# Designing a minibinder against a Nocardia SRPBCC family protein

The target is an SRPBCC family protein from Nocardia.

Target sequence: MVHIHHRGEAAVPIEFAFEYMSDFDHLKDWLYGLQNAKLVGDVPHKQVGATYEGAARIGATLKAKVRITEIEQNRFLATESVSGFSFQSRWEFQELGPERGALIVDVDYQLPGGLAGRALGAAIEPFVAIAIRHTESKLRHALEERYRMRDAAV

Starting binder sequence: LATHKEIQREMAESAAKHLEGEEREYQLSEFEKALERGDEDEVEKAKRNIFKAIVEAAKRKEQ

Computed backbone of the complex, before any changes:
Amino acid sequence: MVHIHHRGEAAVPIEFAFEYMSDFDHLKDWLYGLQNAKLVGDVPHKQVGATYEGAARIGATLKAKVRITEIEQNRFLATESVSGFSFQSRWEFQELGPERGALIVDVDYQLPGGLAGRALGAAIEPFVAIAIRHTESKLRHALEERYRMRDAAV
Amino acid sequence: LATHKEIQREMAESAAKHLEGEEREYQLSEFEKALERGDEDEVEKAKRNIFKAIVEAAKRKEQ
Repeated sequence: MVHIHHRGEAAVPIEFAFEYMSDFDHLKDWLYGLQNAKLVGDVPHKQVGATYEGAARIGATLKAKVRITEIEQNRFLATESVSGFSFQSRWEFQELGPERGALIVDVDYQLPGGLAGRALGAAIEPFVAIAIRHTESKLRHALEERYRMRDAAV
Repeated sequence: LATHKEIQREMAESAAKHLEGEEREYQLSEFEKALERGDEDEVEKAKRNIFKAIVEAAKRKEQ
């Protein structure tokens, strides 16, 4: 079991951050290594039970079917894998000011056990750790740039 | 903010710490060649090769 906890800040309103991060069509823009996340099944986007199939390429292909387990507008969003690569994630959104928020990410992931799992773990863990660290940096940059450019388009 | 190439280089160097000697040198050299050519599929293949080398080294230690 590997646990990752990270807290970052972004110079955007918390609702702007929530709207961007909860739109899974944008995930590949800031989740480093993600190829896609495609909605499957009958539950629509942004609801508990909404399920996605996705794959990440980070030196190996990590596939998972992922379900939203908790979501509250502007407060938090949680997911868990229901098949494939085993993980759970929780995103918390905390308003620090009208144009500043804290973004708190908790991820737990698990590699298969046994000999094959240990060899896989030794090989993949460096890629996952680096990908997660840079994901936060890309997210902050994407949020702040999109917020800054919001008025230029309209 | 780190560039995509800088992130990929960091990944390769971090993973290669699990390799030693000529294998480590070979894998990092092949990765750097792929990175300089700029083809995403070639870079991903080079990362897969590092991954395979680590797995093979781990299997040999378990035998």

All structures and binding effects described here are computed predictions, not laboratory measurements.

## Helix 1 and the far end of helix 3

What happens with A15→F, in the binder's helix 1?

Prediction: The modelled interaction gets weaker. A15 rests against target F127, and with phenylalanine in its place the binder can no longer be positioned reliably. The large ring may not fit where a methyl group does, though there are no trustworthy new contacts to confirm this. The starting design is kept.

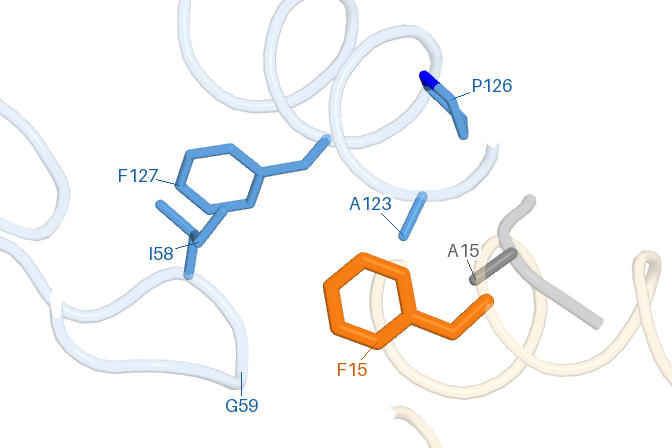
The A15→F site with target I58, G59, A123, P126 and F127, showing the old side chain in gray, the new one in orange and target residues in blue. Here and below, any dashes link polar atoms that lie close in one sampled model; the text goes by what most predictions agree on, which may be fewer bonds.

What does A58→V do, late in the binder's helix 3?

Prediction: It makes the modelled interaction much stronger. Alanine and valine both lie against target A119, so the partner is unchanged. Valine's extra methyl groups probably cover this small nonpolar surface more fully. The variant becomes the best design so far.

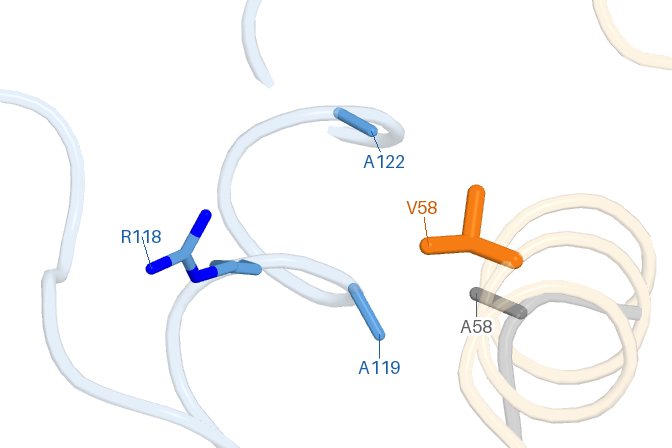
A58→V beside target R118, A119 and A122.

How does the binder respond to H4→N, near the start of helix 1?

Prediction: The modelled interaction stays about the same. H4 leans on target Y32 and forms a hydrogen bond with it, whereas the smaller asparagine only grazes target Y32 and K138. Binder E44 also loses its hydrogen bond to the backbone of target G59. Neither bond appears essential, but the substitution offers no gain and H4 stays.

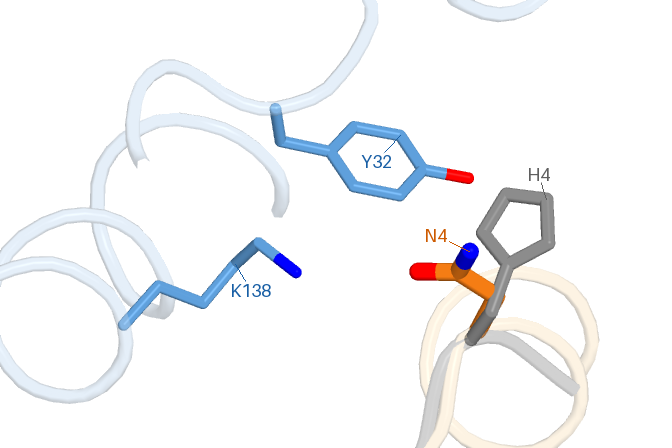
H4→N with target Y32 and K138.

What follows from E62→L, at the end of the binder's helix 3?

Prediction: The modelled interaction gets stronger. In the best design so far, E62 lies against target R118. Leucine keeps that contact and also reaches target L115. Elsewhere, binder K59 meets target L115 and binder F51 meets target F127, while binder E44 loses its hydrogen bond to the backbone of target G59. A nonpolar side chain plausibly suits the patch made by L115 and the hydrocarbon stem of R118. L62 is carried forward alongside V58.

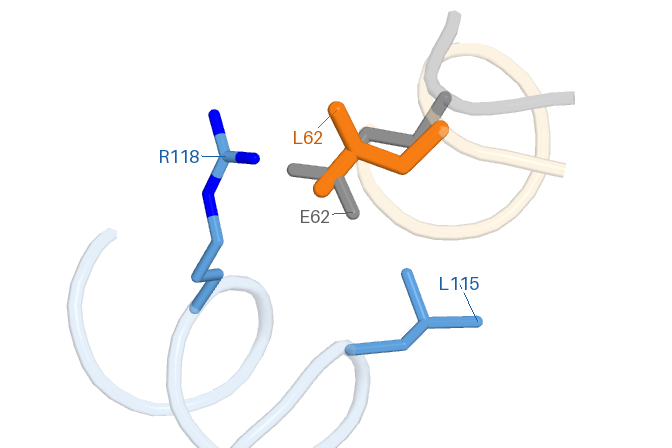
E62→L next to target L115 and R118.

## Around target R57 and G59

What is the effect of E44→R, early in the binder's helix 3?

Prediction: A much weaker modelled interaction results. E44 lies alongside target R57 and forms a salt bridge with it. Arginine still touches R57, but now brings positive charges together. That repulsion is the likely cause, and new contacts from binder S14 to target I130 and binder V58 to target A122 do not make up for it. E44 is retained.

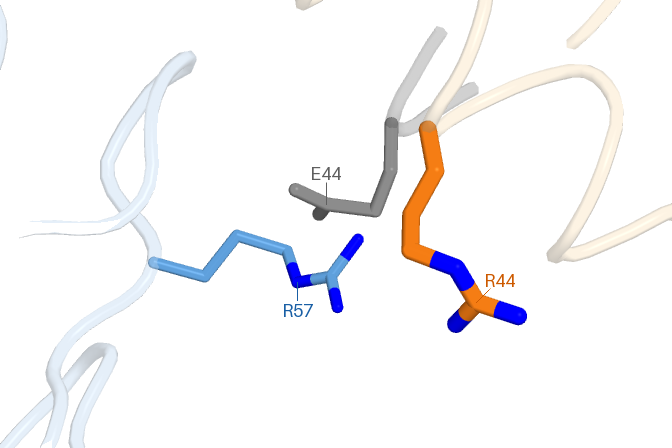
E44→R facing target R57.

How does R48→V fare, a turn further along the same helix?

Prediction: The modelled interaction becomes much weaker. Both side chains only skim target G59. Binder Q8 even gains a hydrogen bond to target Y32, and binder S14 a contact with target I130, so the contacts do not explain the loss. One possibility is that valine, a poorer helix former than arginine, unsettles this part of the binder. R48 stays.

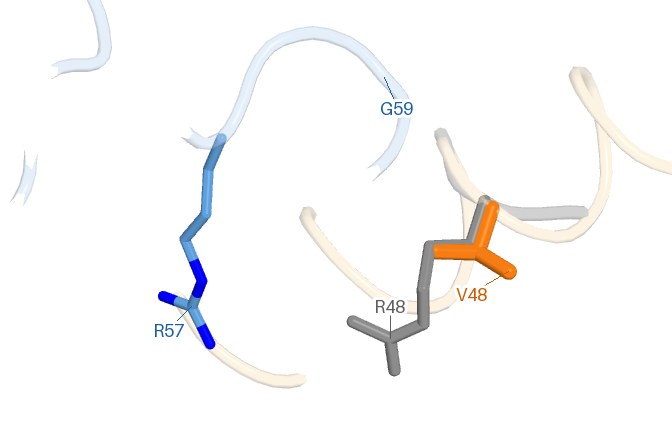
R48→V near target R57 and G59.

## Along the target's helices

What comes of I54→V, in the binder's helix 3?

Prediction: There is little change in the modelled interaction. I54 spans target A122 and A123, while the shorter valine reaches only A123. Binder V58 picks up A122, which may compensate, and binder K59 parts from target L115. The best design so far keeps I54.

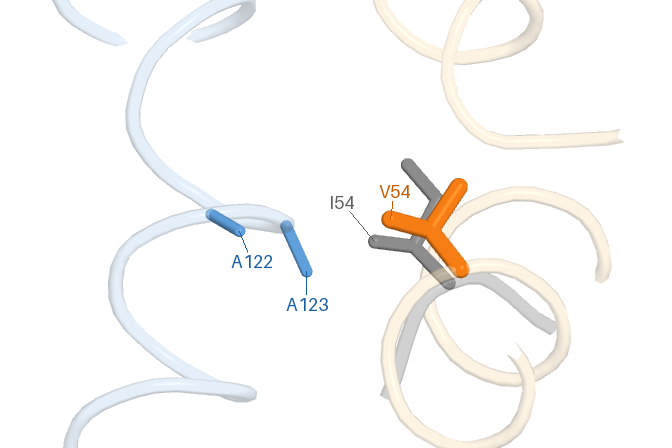
I54→V with target A122 and A123.

What about S14→D, in the binder's helix 1?

Prediction: This variant's modelled interaction is much weaker. S14 lightly brushes target P126 and I130, and aspartate brushes only P126. Binder V58 gains target A122, but binder L1 loses target S137, and binder H4 and I7 both lose their packing against target Y32. A negative charge beside a nonpolar surface is hard to keep hydrated, and it may shift the whole helix. The substitution is dropped.

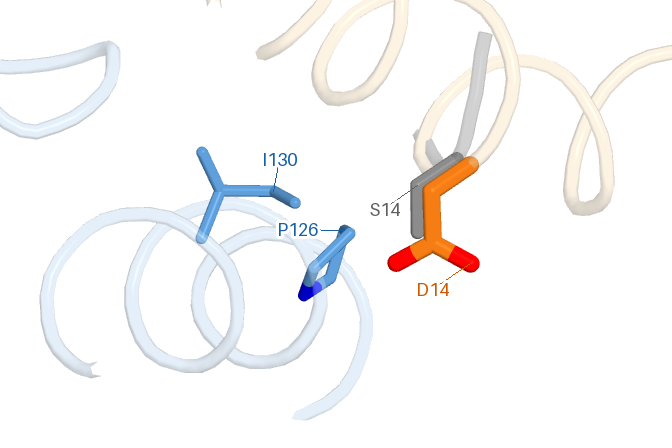
S14→D beside target P126 and I130.

What does Q63→D do at the binder's last residue?

Prediction: It leaves the modelled interaction much weaker. Glutamine makes only glancing contact with target L115, and aspartate has no lasting contact with the target. A short, charged side chain might be a poor neighbour for that leucine, but so small a contact change does not account for so large an effect. Q63 remains.

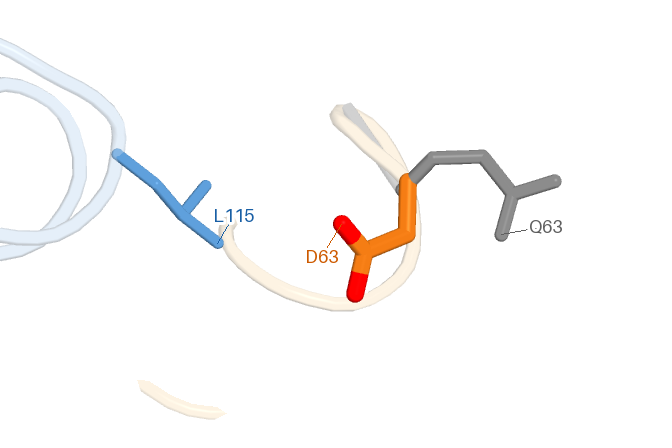
Q63→D near target L115.

What happens with V58→W, back in the binder's helix 3?

Prediction: The modelled interaction gets much weaker. Tryptophan touches target A119 just as valine does, but nearby contacts disappear: binder I54 with target A122, binder K59 with target L115, and binder L62 with target R118. Binder E44 does regain its hydrogen bond to the backbone of target G59. Taken with the alanine result, this suggests a gap that valine fills and tryptophan wedges open. V58 is kept.

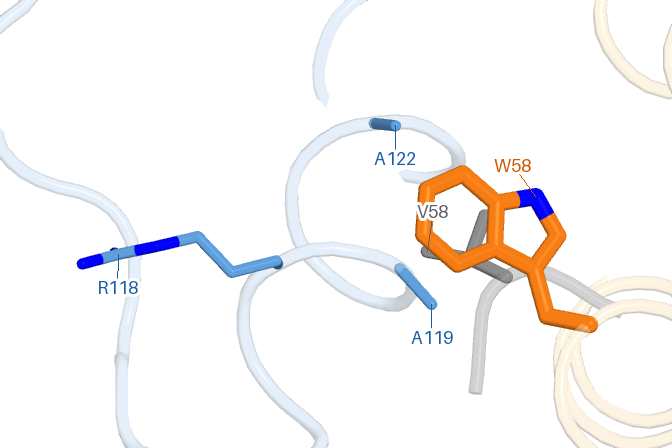
V58→W with target R118, A119 and A122.

How does L1→I play out at the binder's first residue?

Prediction: The outcome is a much weaker modelled interaction. Leucine lies against target S137 and H141, whereas isoleucine keeps only H141. The side chains are the same size, but isoleucine branches closer to the backbone, so shape seems to matter here beyond nonpolar character alone. L1 stays.

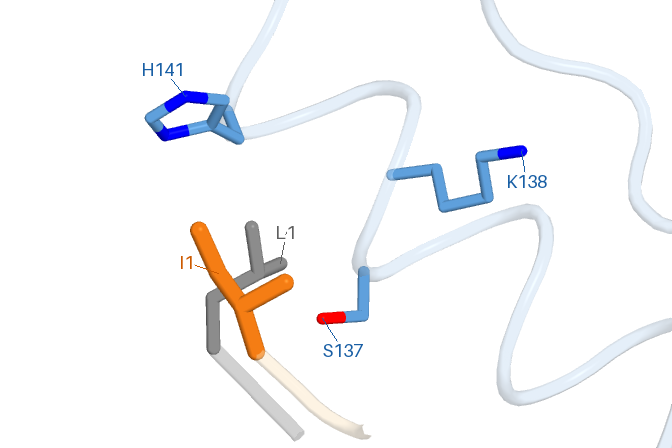
L1→I beside target S137, K138 and H141.

What results from I54→A, in the binder's helix 3?

Prediction: The modelled interaction turns much weaker. Like valine, alanine keeps target A123 and loses A122, so that loss alone cannot be the reason. The rearrangement is wider this time. Binder H18 forms a hydrogen bond to the backbone of target A122, and binder V55 and V58 gain target A123 and A122, respectively. Meanwhile binder L1, A15 and K47 lose target S137, P126 and F127, in that order. Valine may retain enough bulk to hold the helices in place, where alanine does not. I54 is retained.

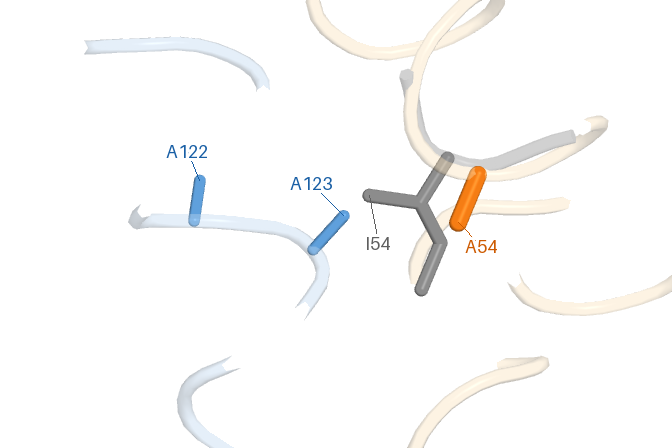
I54→A with target A122 and A123.

## Around target Y32 and F127

What is the effect of H4→F, in the binder's helix 1?

Prediction: The modelled interaction is much weaker. H4 rests on target Y32, but phenylalanine finds no stable partner. Binder Q8 and K47 gain hydrogen bonds to Y32, while binder L1, I7 and E44 lose their packing against target H141, Y32 and R57, respectively. Since asparagine is tolerated with little contact, the trouble probably lies in introducing a larger, nonpolar ring more than in removing histidine. H4 remains.

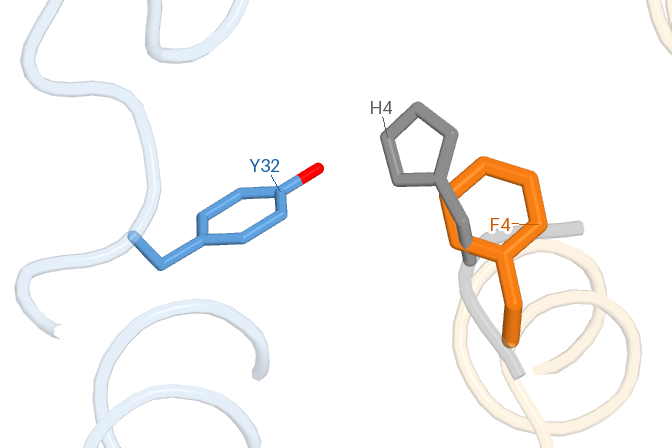
H4→F near target Y32.

How does the binder respond to K47→L, in helix 3?

Prediction: Its modelled interaction grows stronger. Lysine touches target G59 and F127, while leucine touches only F127. The gain may come from offering the aromatic ring a fully nonpolar partner and removing a charge from its surroundings. L47 joins V58 and L62 in the best design so far.

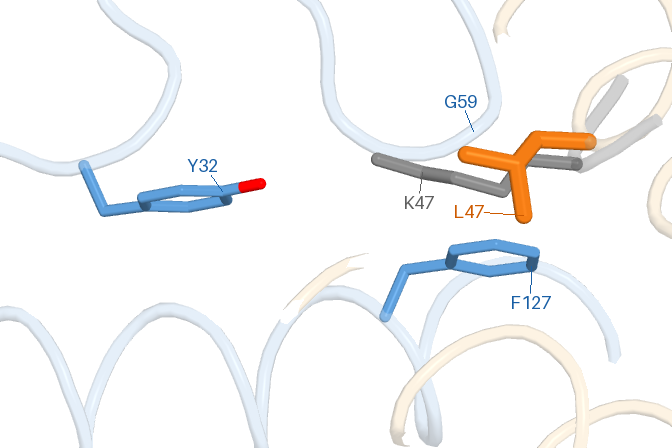
K47→L with target Y32, G59 and F127.

## The body of the binder's helix 3

What follows from V55→Y?

Prediction: The modelled interaction gets much weaker. Binder V55 sits against target A119, and tyrosine extends to target A116 as well. Binder H18 settles against target A122 and A123, with a hydrogen bond to the A122 backbone. However, binder A15 loses target P126 and F127, and binder E44 loses target R57. The large ring seems to tilt the binder, trading useful contacts for poorer ones. V55 is kept.

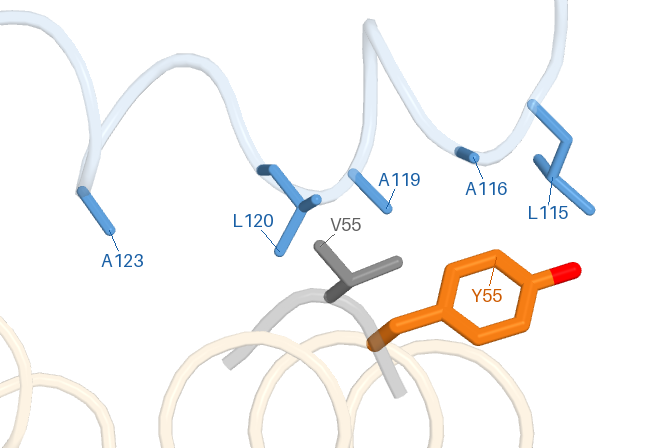
V55→Y among target L115, A116, A119, L120 and A123.

What does V43→I do?

Prediction: The modelled interaction is essentially unchanged. Neither side chain at binder position 43 makes lasting contact with the target, so the added carbon presumably has nothing to offer the interface. V43 stays.

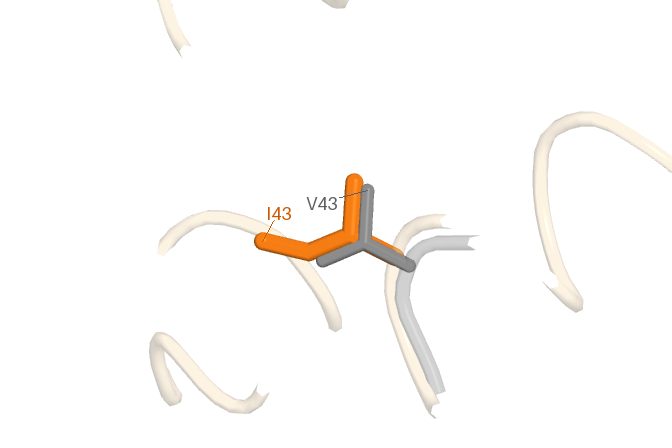
V43→I, with no target residue close enough to be drawn.

What happens with F51→M?

Prediction: The strength of the modelled interaction holds about level. Binder F51 nestles among target A60, L120, A123, I124 and F127. Methionine keeps A60 and F127, gives up the others and adds target G59. Binder D41 gains a salt bridge with target R57, binder E44 a hydrogen bond to the G59 backbone, and binder L47 a contact with G59. These gains may offset the lost nonpolar packing. The substitution is not carried forward.

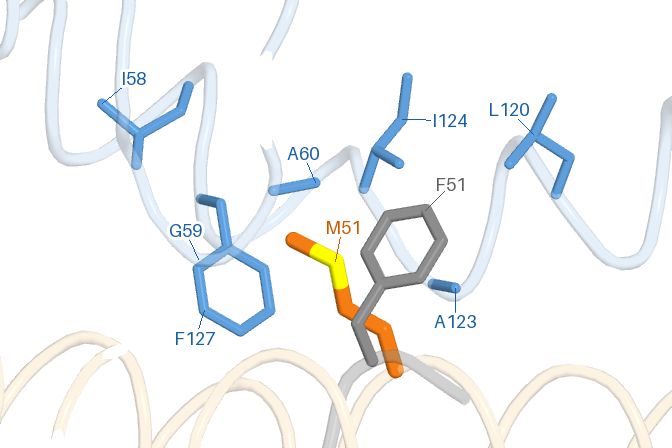
F51→M among target I58, G59, A60, L120, A123, I124 and F127.

## The whole interface

The best design overall carries K47→L, A58→V and E62→L. Its modelled interaction is much stronger than that of the starting design, and its interface is predicted with confidence.

Final binder sequence: LATHKEIQREMAESAAKHLEGEEREYQLSEFEKALERGDEDEVEKALRNIFKAIVEAVKRKLQ

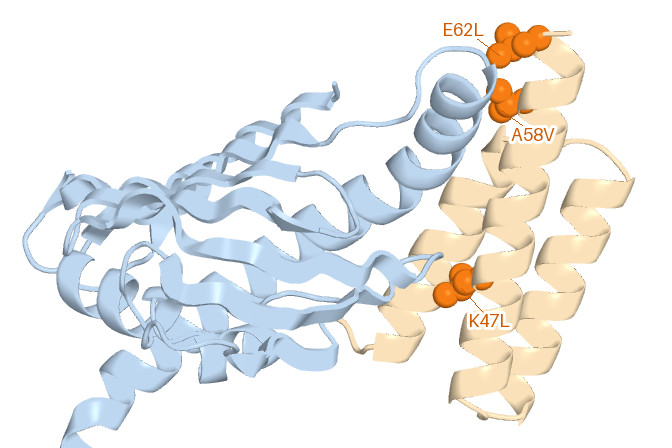
The whole final complex, with the target in pale blue, the binder in pale orange and the side chains that differ from the start as orange spheres.

The predictions favor a binder whose helix 3 lays well-fitted nonpolar side chains along the target from L115 to F127. That means leucine at binder position 47 against target F127, valines at 55 and 58 over target A119, and leucine at 62 beside target L115 and R118. Binder position 51 accepts phenylalanine or methionine, and position 54 accepts isoleucine or valine. Size matters in both directions: alanine appears too small at 54 and 58, while tyrosine at 55 and tryptophan at 58 appear too large.

At the other end of the binder, the predictions favor leucine at position 1, a polar residue such as histidine or asparagine at 4, and small, uncharged residues at 14 and 15. Binder I7 and M11 lie against target Y32, and binder E10 forms a salt bridge with target R133 and a hydrogen bond with target H134, although no variant tests these positions.

The predictions also favor glutamate over a positive charge at binder position 44, opposite target R57. Other choices to avoid in the binder are phenylalanine at 4 or 15, aspartate at 14 and isoleucine at 1, along with valine at 48 and aspartate at 63, whose predicted costs the contacts leave unexplained.